Q: How does a small protein grip a site that mixes greasy side chains, charged groups and a strand edge whose backbone needs hydrogen-bond partners? The target is a bacterial HTH merR-type domain-containing protein.

Target: MHMTSRMLSLDELCRLTGFSKRTVRYYIQLGLVSRPIGEARAAKYSREHLGQLLRIRELSTAGVSLECIREVLAGAEAPVPPRQRQPGDVEVRSHIHIAPGIELQIAPEEAGISPERLRLFIKEIMRVVDNMPDETGNTTHNE

Starting 71-residue minibinder: VSTLFVPPPFDDDDEPQEVSFVFLVPRADGPPDAPPVELILTGYARNEDEARALFRLGRRLARAWRRVMRQ

A: Initially, binder I40 and T42, in the second strand, pair backbone to backbone with target Q105 and E103, while the binder's helix lies against a target helix. All structures and binding effects here are computed, not measured. Each candidate changes the binder and is compared with the reference, the best design so far.

Q: Is binding better after P8L/P35E, or not?

A: Not better; it is predicted to be about unchanged. Neither loop position holds a steady target contact before or after, although the pose shifts. The starting design remains the reference.

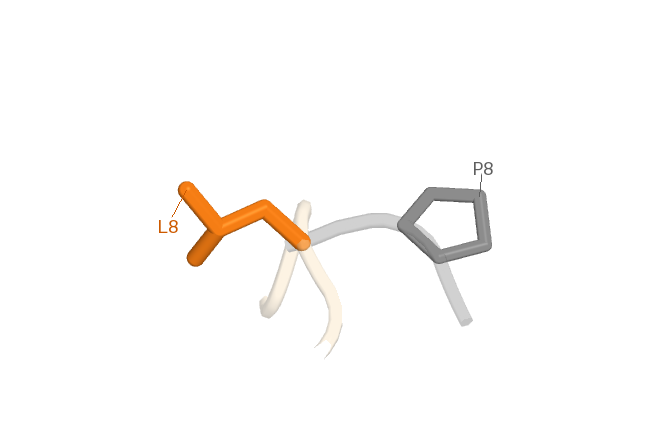
P8L, with the old side chain gray and the new orange; target residues, otherwise blue, are too distant to appear. Here and below, any dashes link polar atoms that lie close in one sampled model; the discussion ignores those that don't recur across predictions.

Q: Is V37M/R66Q an improvement or a regression?

A: Neither; it is modelled on par. On the binder's strand, the longer M37 keeps target A111 and also reaches I106. Helix position 66 makes no lasting contact either way, and binder L57 loses target M132.

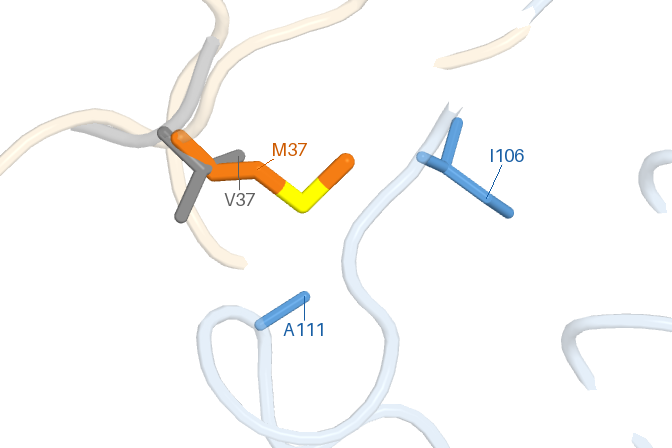
V37M beside target I106 and A111.

Q: What is the expected outcome of Y44F/L61R?

A: Likely severely impaired, with no reliable pose. Binder L61 sits on the helix against target L104, I125 and V128, whereas strand residue Y44 only grazes target G101. Burying a charge among hydrocarbons is the probable cause, though the changes are not separated.

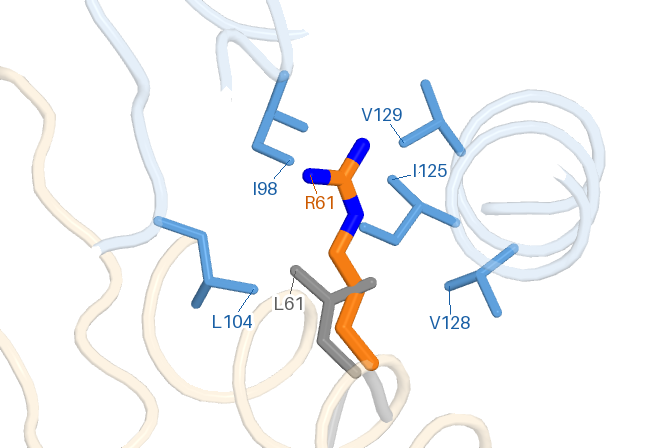
L61R among target I98, L104, I125, V128 and V129.

Q: Can P9G/Q17R be regarded as beneficial?

A: No, it is predicted to be inconsequential. The pose moves, but these loop and first-strand positions engage the target in neither version.

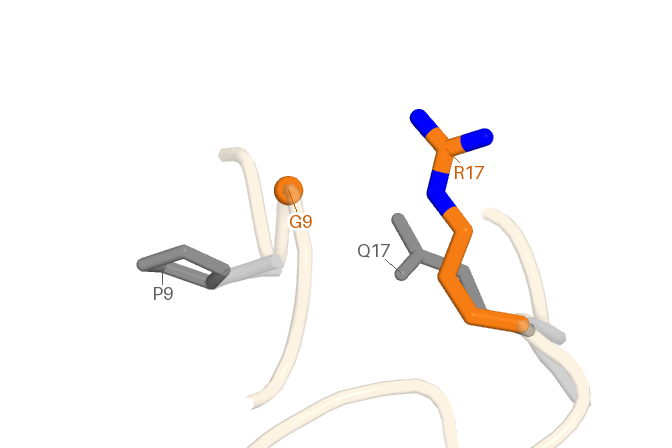
P9G and Q17R, with no target residue near enough to draw.

Q: Should L54A/L57V go into affinity maturation?

A: No; it is expected to undermine binding. On the binder's helix, A54 loses leucine's contact with target I102, while V57 still meets target M132. Reduced hydrophobic coverage may outweigh a new backbone hydrogen bond from binder Q71 to target R117.

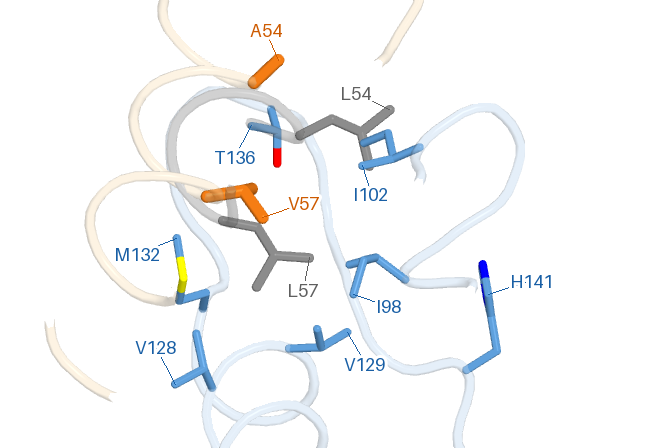
L54A and L57V near target residues including I102 and M132.

Q: Does E38I/L39S make binding better, or not?

A: Not. It is predicted to be far worse, and no dependable pose emerges. In the reference's pairing strand, L39 rests on target I106, while E38 only brushes target Q105 and I106. Small, polar serine plausibly removes a hydrophobic support, although E38I may contribute.

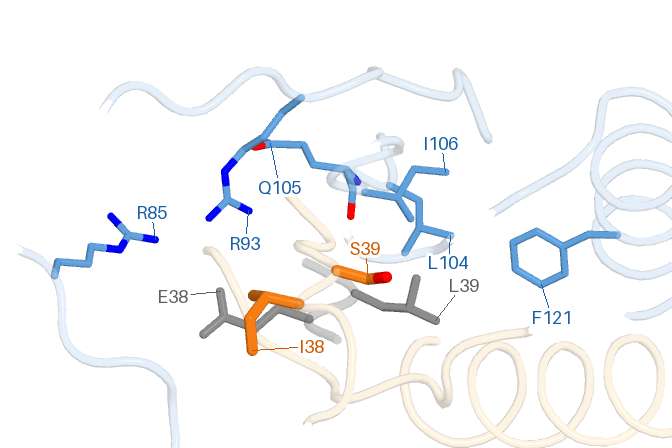
E38I and L39S near target L104, Q105, I106 and F121.

Q: Is R27K/L61F an improvement or a regression?

A: A predicted improvement, and the new reference. Binder F61 retains target L104, I125 and V128 and adds I98 and V129, suggesting that the larger ring fills this hydrophobic patch better. Binder loop position 27 trades a hydrogen bond to target E110's backbone for contact with A111, and binder L41 loses target I102. Neither change earns sole credit.

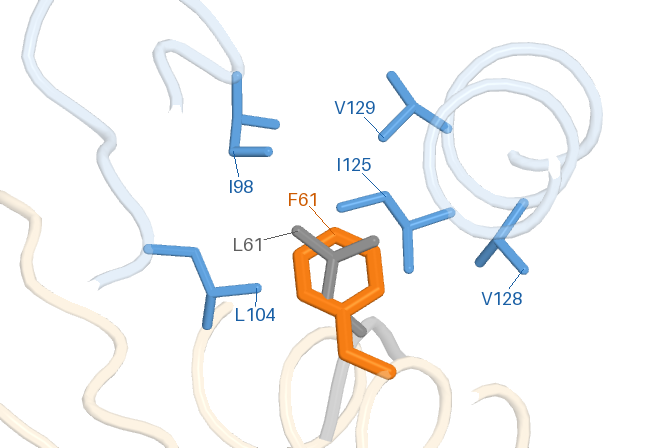
L61F among target I98, L104, I125, V128 and V129.

Q: What is expected of V1N/V68A?

A: Likely comparable to the reference. At the binder's tip, N1 gains a hydrogen bond to target S65. Its helix residue A68 keeps the backbone bond to target R117 but loses valine's contacts with L120 and F121. Gains and losses may offset each other.

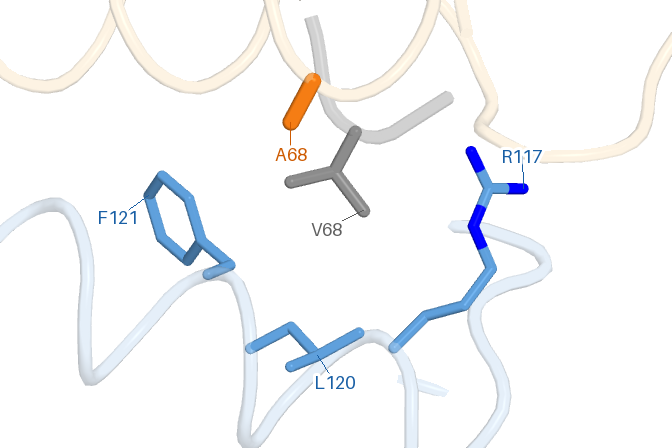
V68A beside target R117, L120 and F121.

Q: Is T3N/F23V beneficial for engaging the target?

A: Yes, by prediction, and it becomes the reference. Binder loop residue T3 only skims target G63 and S65; N3 has no steady contact, nor does either residue at first-strand position 23. Elsewhere, binder L39 gains target L104 and F121, binder K27 bonds to target E110's backbone, and binder E38 loses a salt bridge with target R93. The benefit appears indirect.

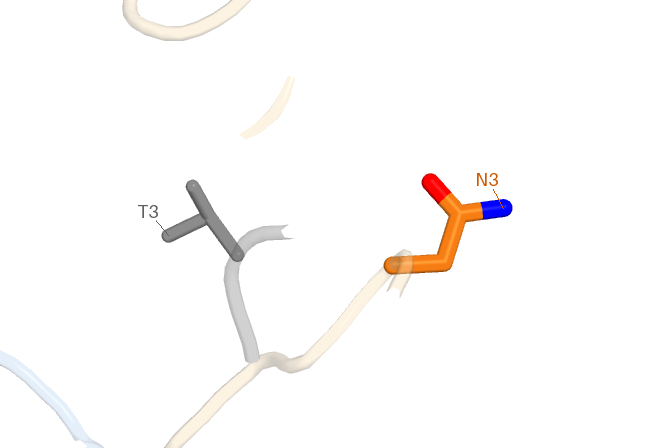
T3N, with no target residue within drawing range.

Q: Should L41Y/A64L be carried forward?

A: No; it seems to weaken modelled binding. Binder strand position 41 touches target L104 either way. On the helix, L64 adds target F121, I125 and V128 to alanine's contact with E124. However, the pose shifts, binder F61 loses target L104, and binder R67 loses its salt bridge with target E124. The added bulk may displace useful neighbours.

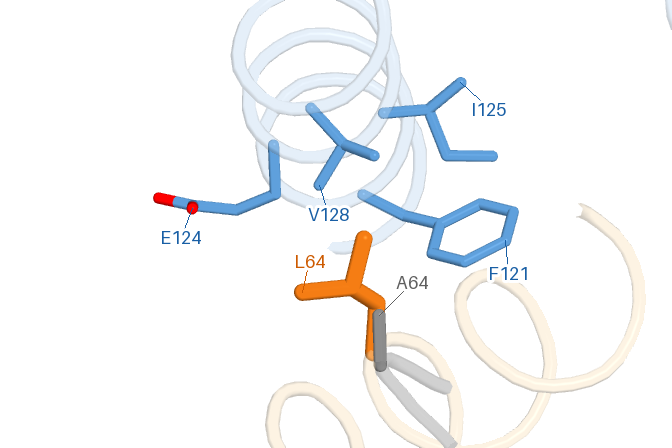
A64L against target F121, E124, I125 and V128.

Q: Is binding better after A28S/E38Q?

A: Not better; computed binding is about the same. Binder loop residue S28 preserves alanine's backbone pairing with target A111 and adds a hydrogen bond to G112's backbone. Neutral Q38 gives up the salt bridge that glutamate makes with target R83 in this reference, perhaps cancelling the gain.

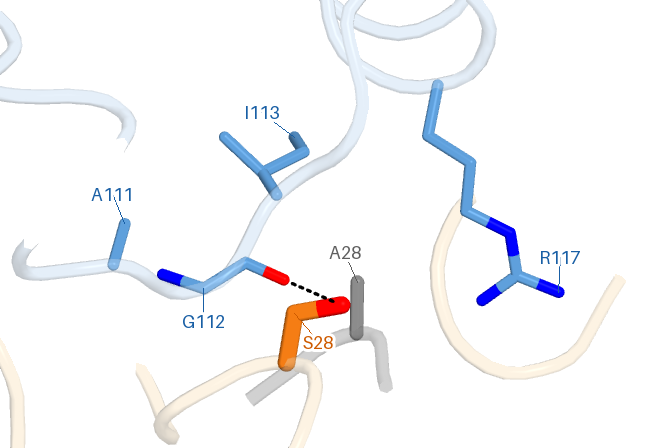
A28S beside target A111, G112 and I113.

Q: Does A28T/F61V count as an improvement or a regression?

A: A predicted regression. Binder T28 adds hydrogen bonds to the backbone of target A111 and G112. Binder V61 keeps target L104 and meets F121, but loses I98, I125 and V129. Valine probably underfills the patch, though threonine may share the blame.

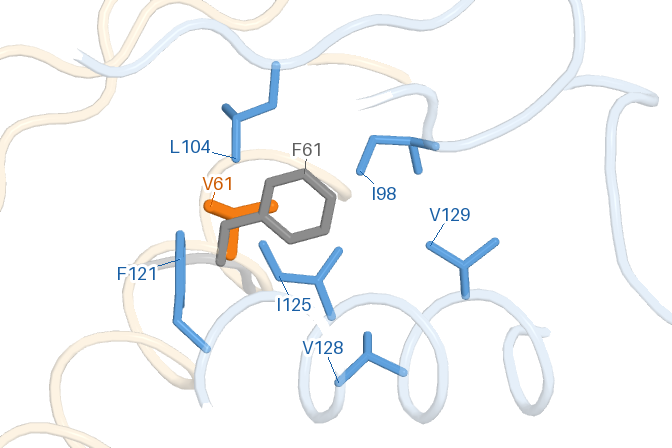
F61V near target I98, L104, F121, I125 and V129.

Q: What outcome is expected for P7L/A28L?

A: Likely impaired. Binder loop position 7 goes from no steady contact to grazing target L66. Binder L28 loses both the backbone pairing with target A111 and the contact with I113, suggesting that leucine fits this loop poorly.

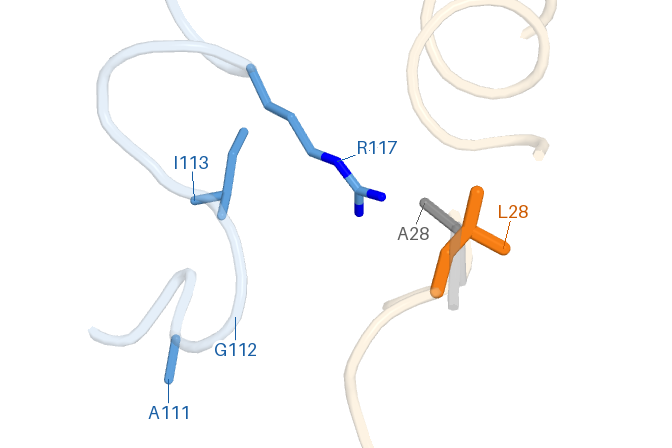
A28L near target A111, G112 and I113.

Q: Can V6A/P9G be considered beneficial?

A: No, its computed effect is negligible. The pose shifts, but neither loop position has a stable target partner before or after.

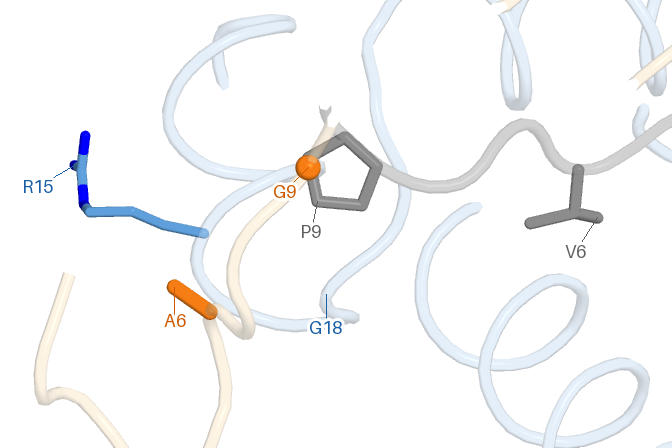
V6A and P9G near target R15 and G18.

Q: Does P7H/T42K belong in affinity maturation?

A: It is optional; predicted binding seems unaffected, so the reference stands. Binder position 7 stays unengaged. Binder K42 adds contact with target Q105 and keeps the pairing with E103, which uses backbone atoms that both residues supply.

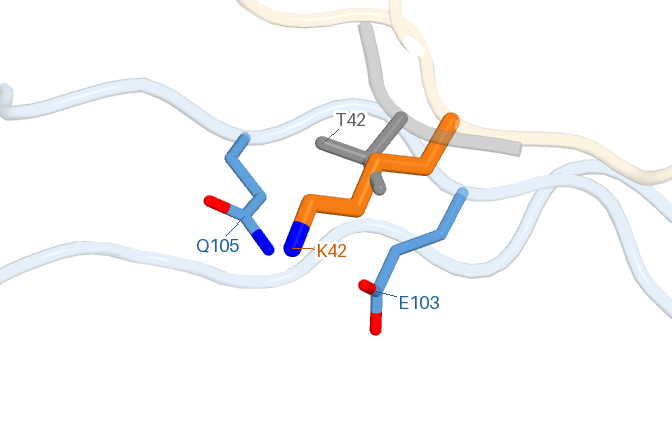
T42K beside target E103 and Q105.

Q: Is binding better with A28I/F61L, or not?

A: Not. It is predicted to be worse. Binder I28 stays paired with target A111 and adds G112 and R117, but neighbouring K27 loses its bond to target E110. Binder L61 touches target V128 yet surrenders I98 and V129. Losing the ring, crowding the loop, or both could be responsible.

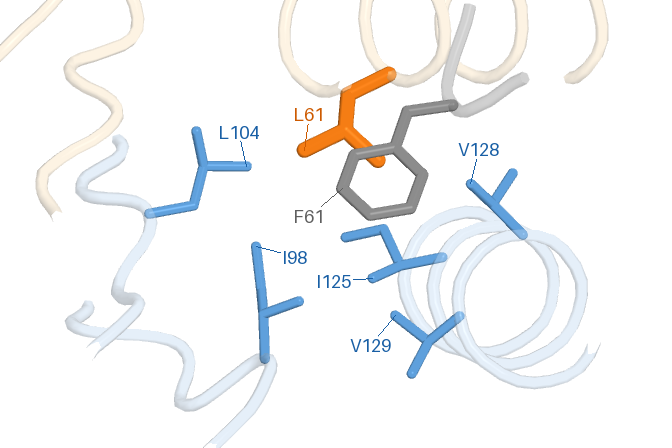
F61L among target I98, L104, I125, V128 and V129.

Q: Is R59E an improvement or a regression?

A: A modelled improvement, making it the reference. This helix position has no steady target contact with either charge. The pose shifts, with binder S2 forming backbone hydrogen bonds to target L66 and E67, and binder L4 meeting target Y27. Charge reversal may favor that arrangement, but the contacts do not show how.

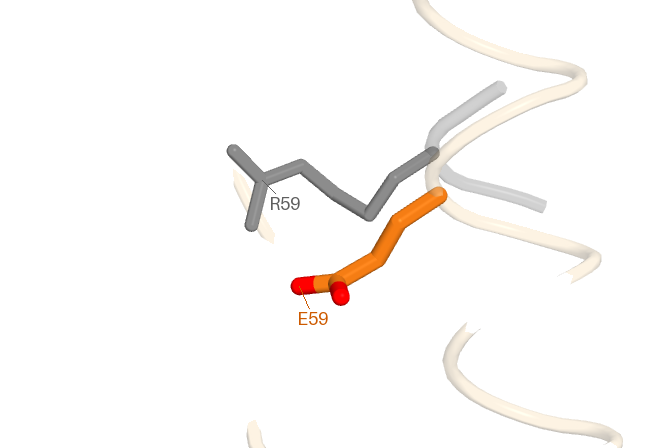
R59E, with no target residue close enough to show.

Q: What is the expected result of G43V?

A: Likely impaired relative to the reference. On the binder's strand, glycine hardly touches target G101 and I102, whereas valine settles against I102. Binder V6 gains target Y27 and binder Y44 pairs with target G101, but the recently gained S2 and L4 contacts disappear, which may cost more.

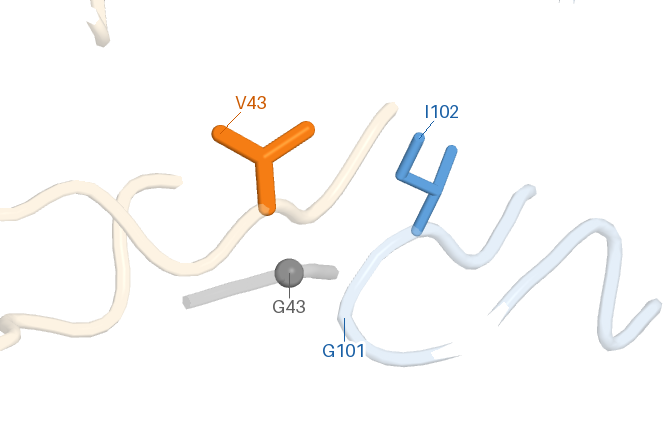
G43V beside target G101 and I102.

Q: Is D29H/R52W beneficial?

A: No, it is predicted to be detrimental. On the binder's helix, W52 removes a positive charge near target R22, adds contacts with T23 and Y26, and hydrogen-bonds to T23. Yet binder loop residue H29 only brushes target G112, where aspartate rests, and binder S2 and L4 lose their holds on target L66, E67 and I69. Those losses may dominate.

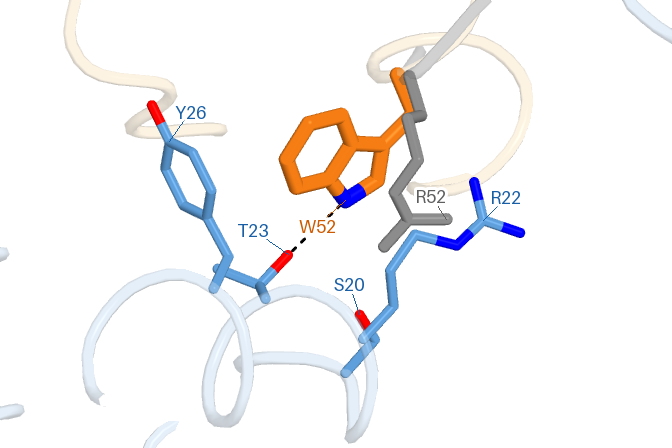
R52W near target S20, R22, T23 and Y26.

Q: Which design is best overall?

A: The one carrying T3N/F23V/R27K/R59E/L61F, which has a confidently modelled interface and is predicted to bind far better than the start.

Its sequence: VSNLFVPPPFDDDDEPQEVSFVVLVPKADGPPDAPPVELILTGYARNEDEARALFRLGERFARAWRRVMRQ

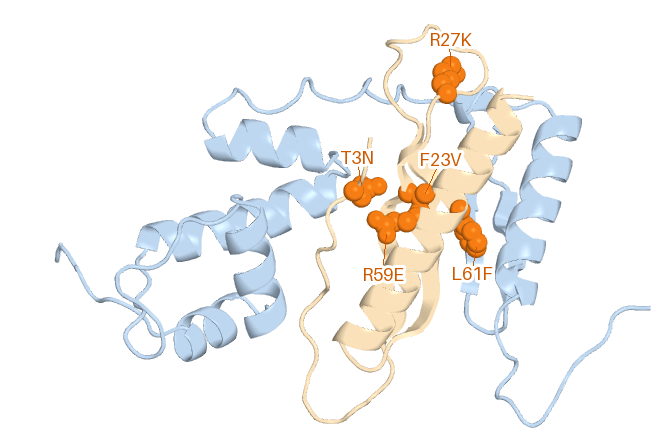
The final complex, with the target pale blue, the binder pale orange and side chains that differ from the start as orange spheres.

Q: What does this target want from a binder?

A: The predictions favor backbone pairing supported by well-fitted hydrophobic side chains. Binder I40 and T42 pair with the target strand, with L39 and L41 alongside. An aromatic ring at binder position 61 spans target I98, L104, I125, V128 and V129. Binder W65 covers target A111, I113 and F121, and binder R67 forms a salt bridge with target E124.

They also favor small alanine or serine at binder position 28, glutamate over arginine at 59, and an N-terminal loop lying against target Y27 and L66. They disfavor valine at binder position 43 and, judging from paired changes, a charged or smaller residue at 61, serine at 39, trimming at 54 and 57, and added bulk at 28 or at 41 and 64. Avoid gaining local contacts at the expense of those the binder already makes elsewhere.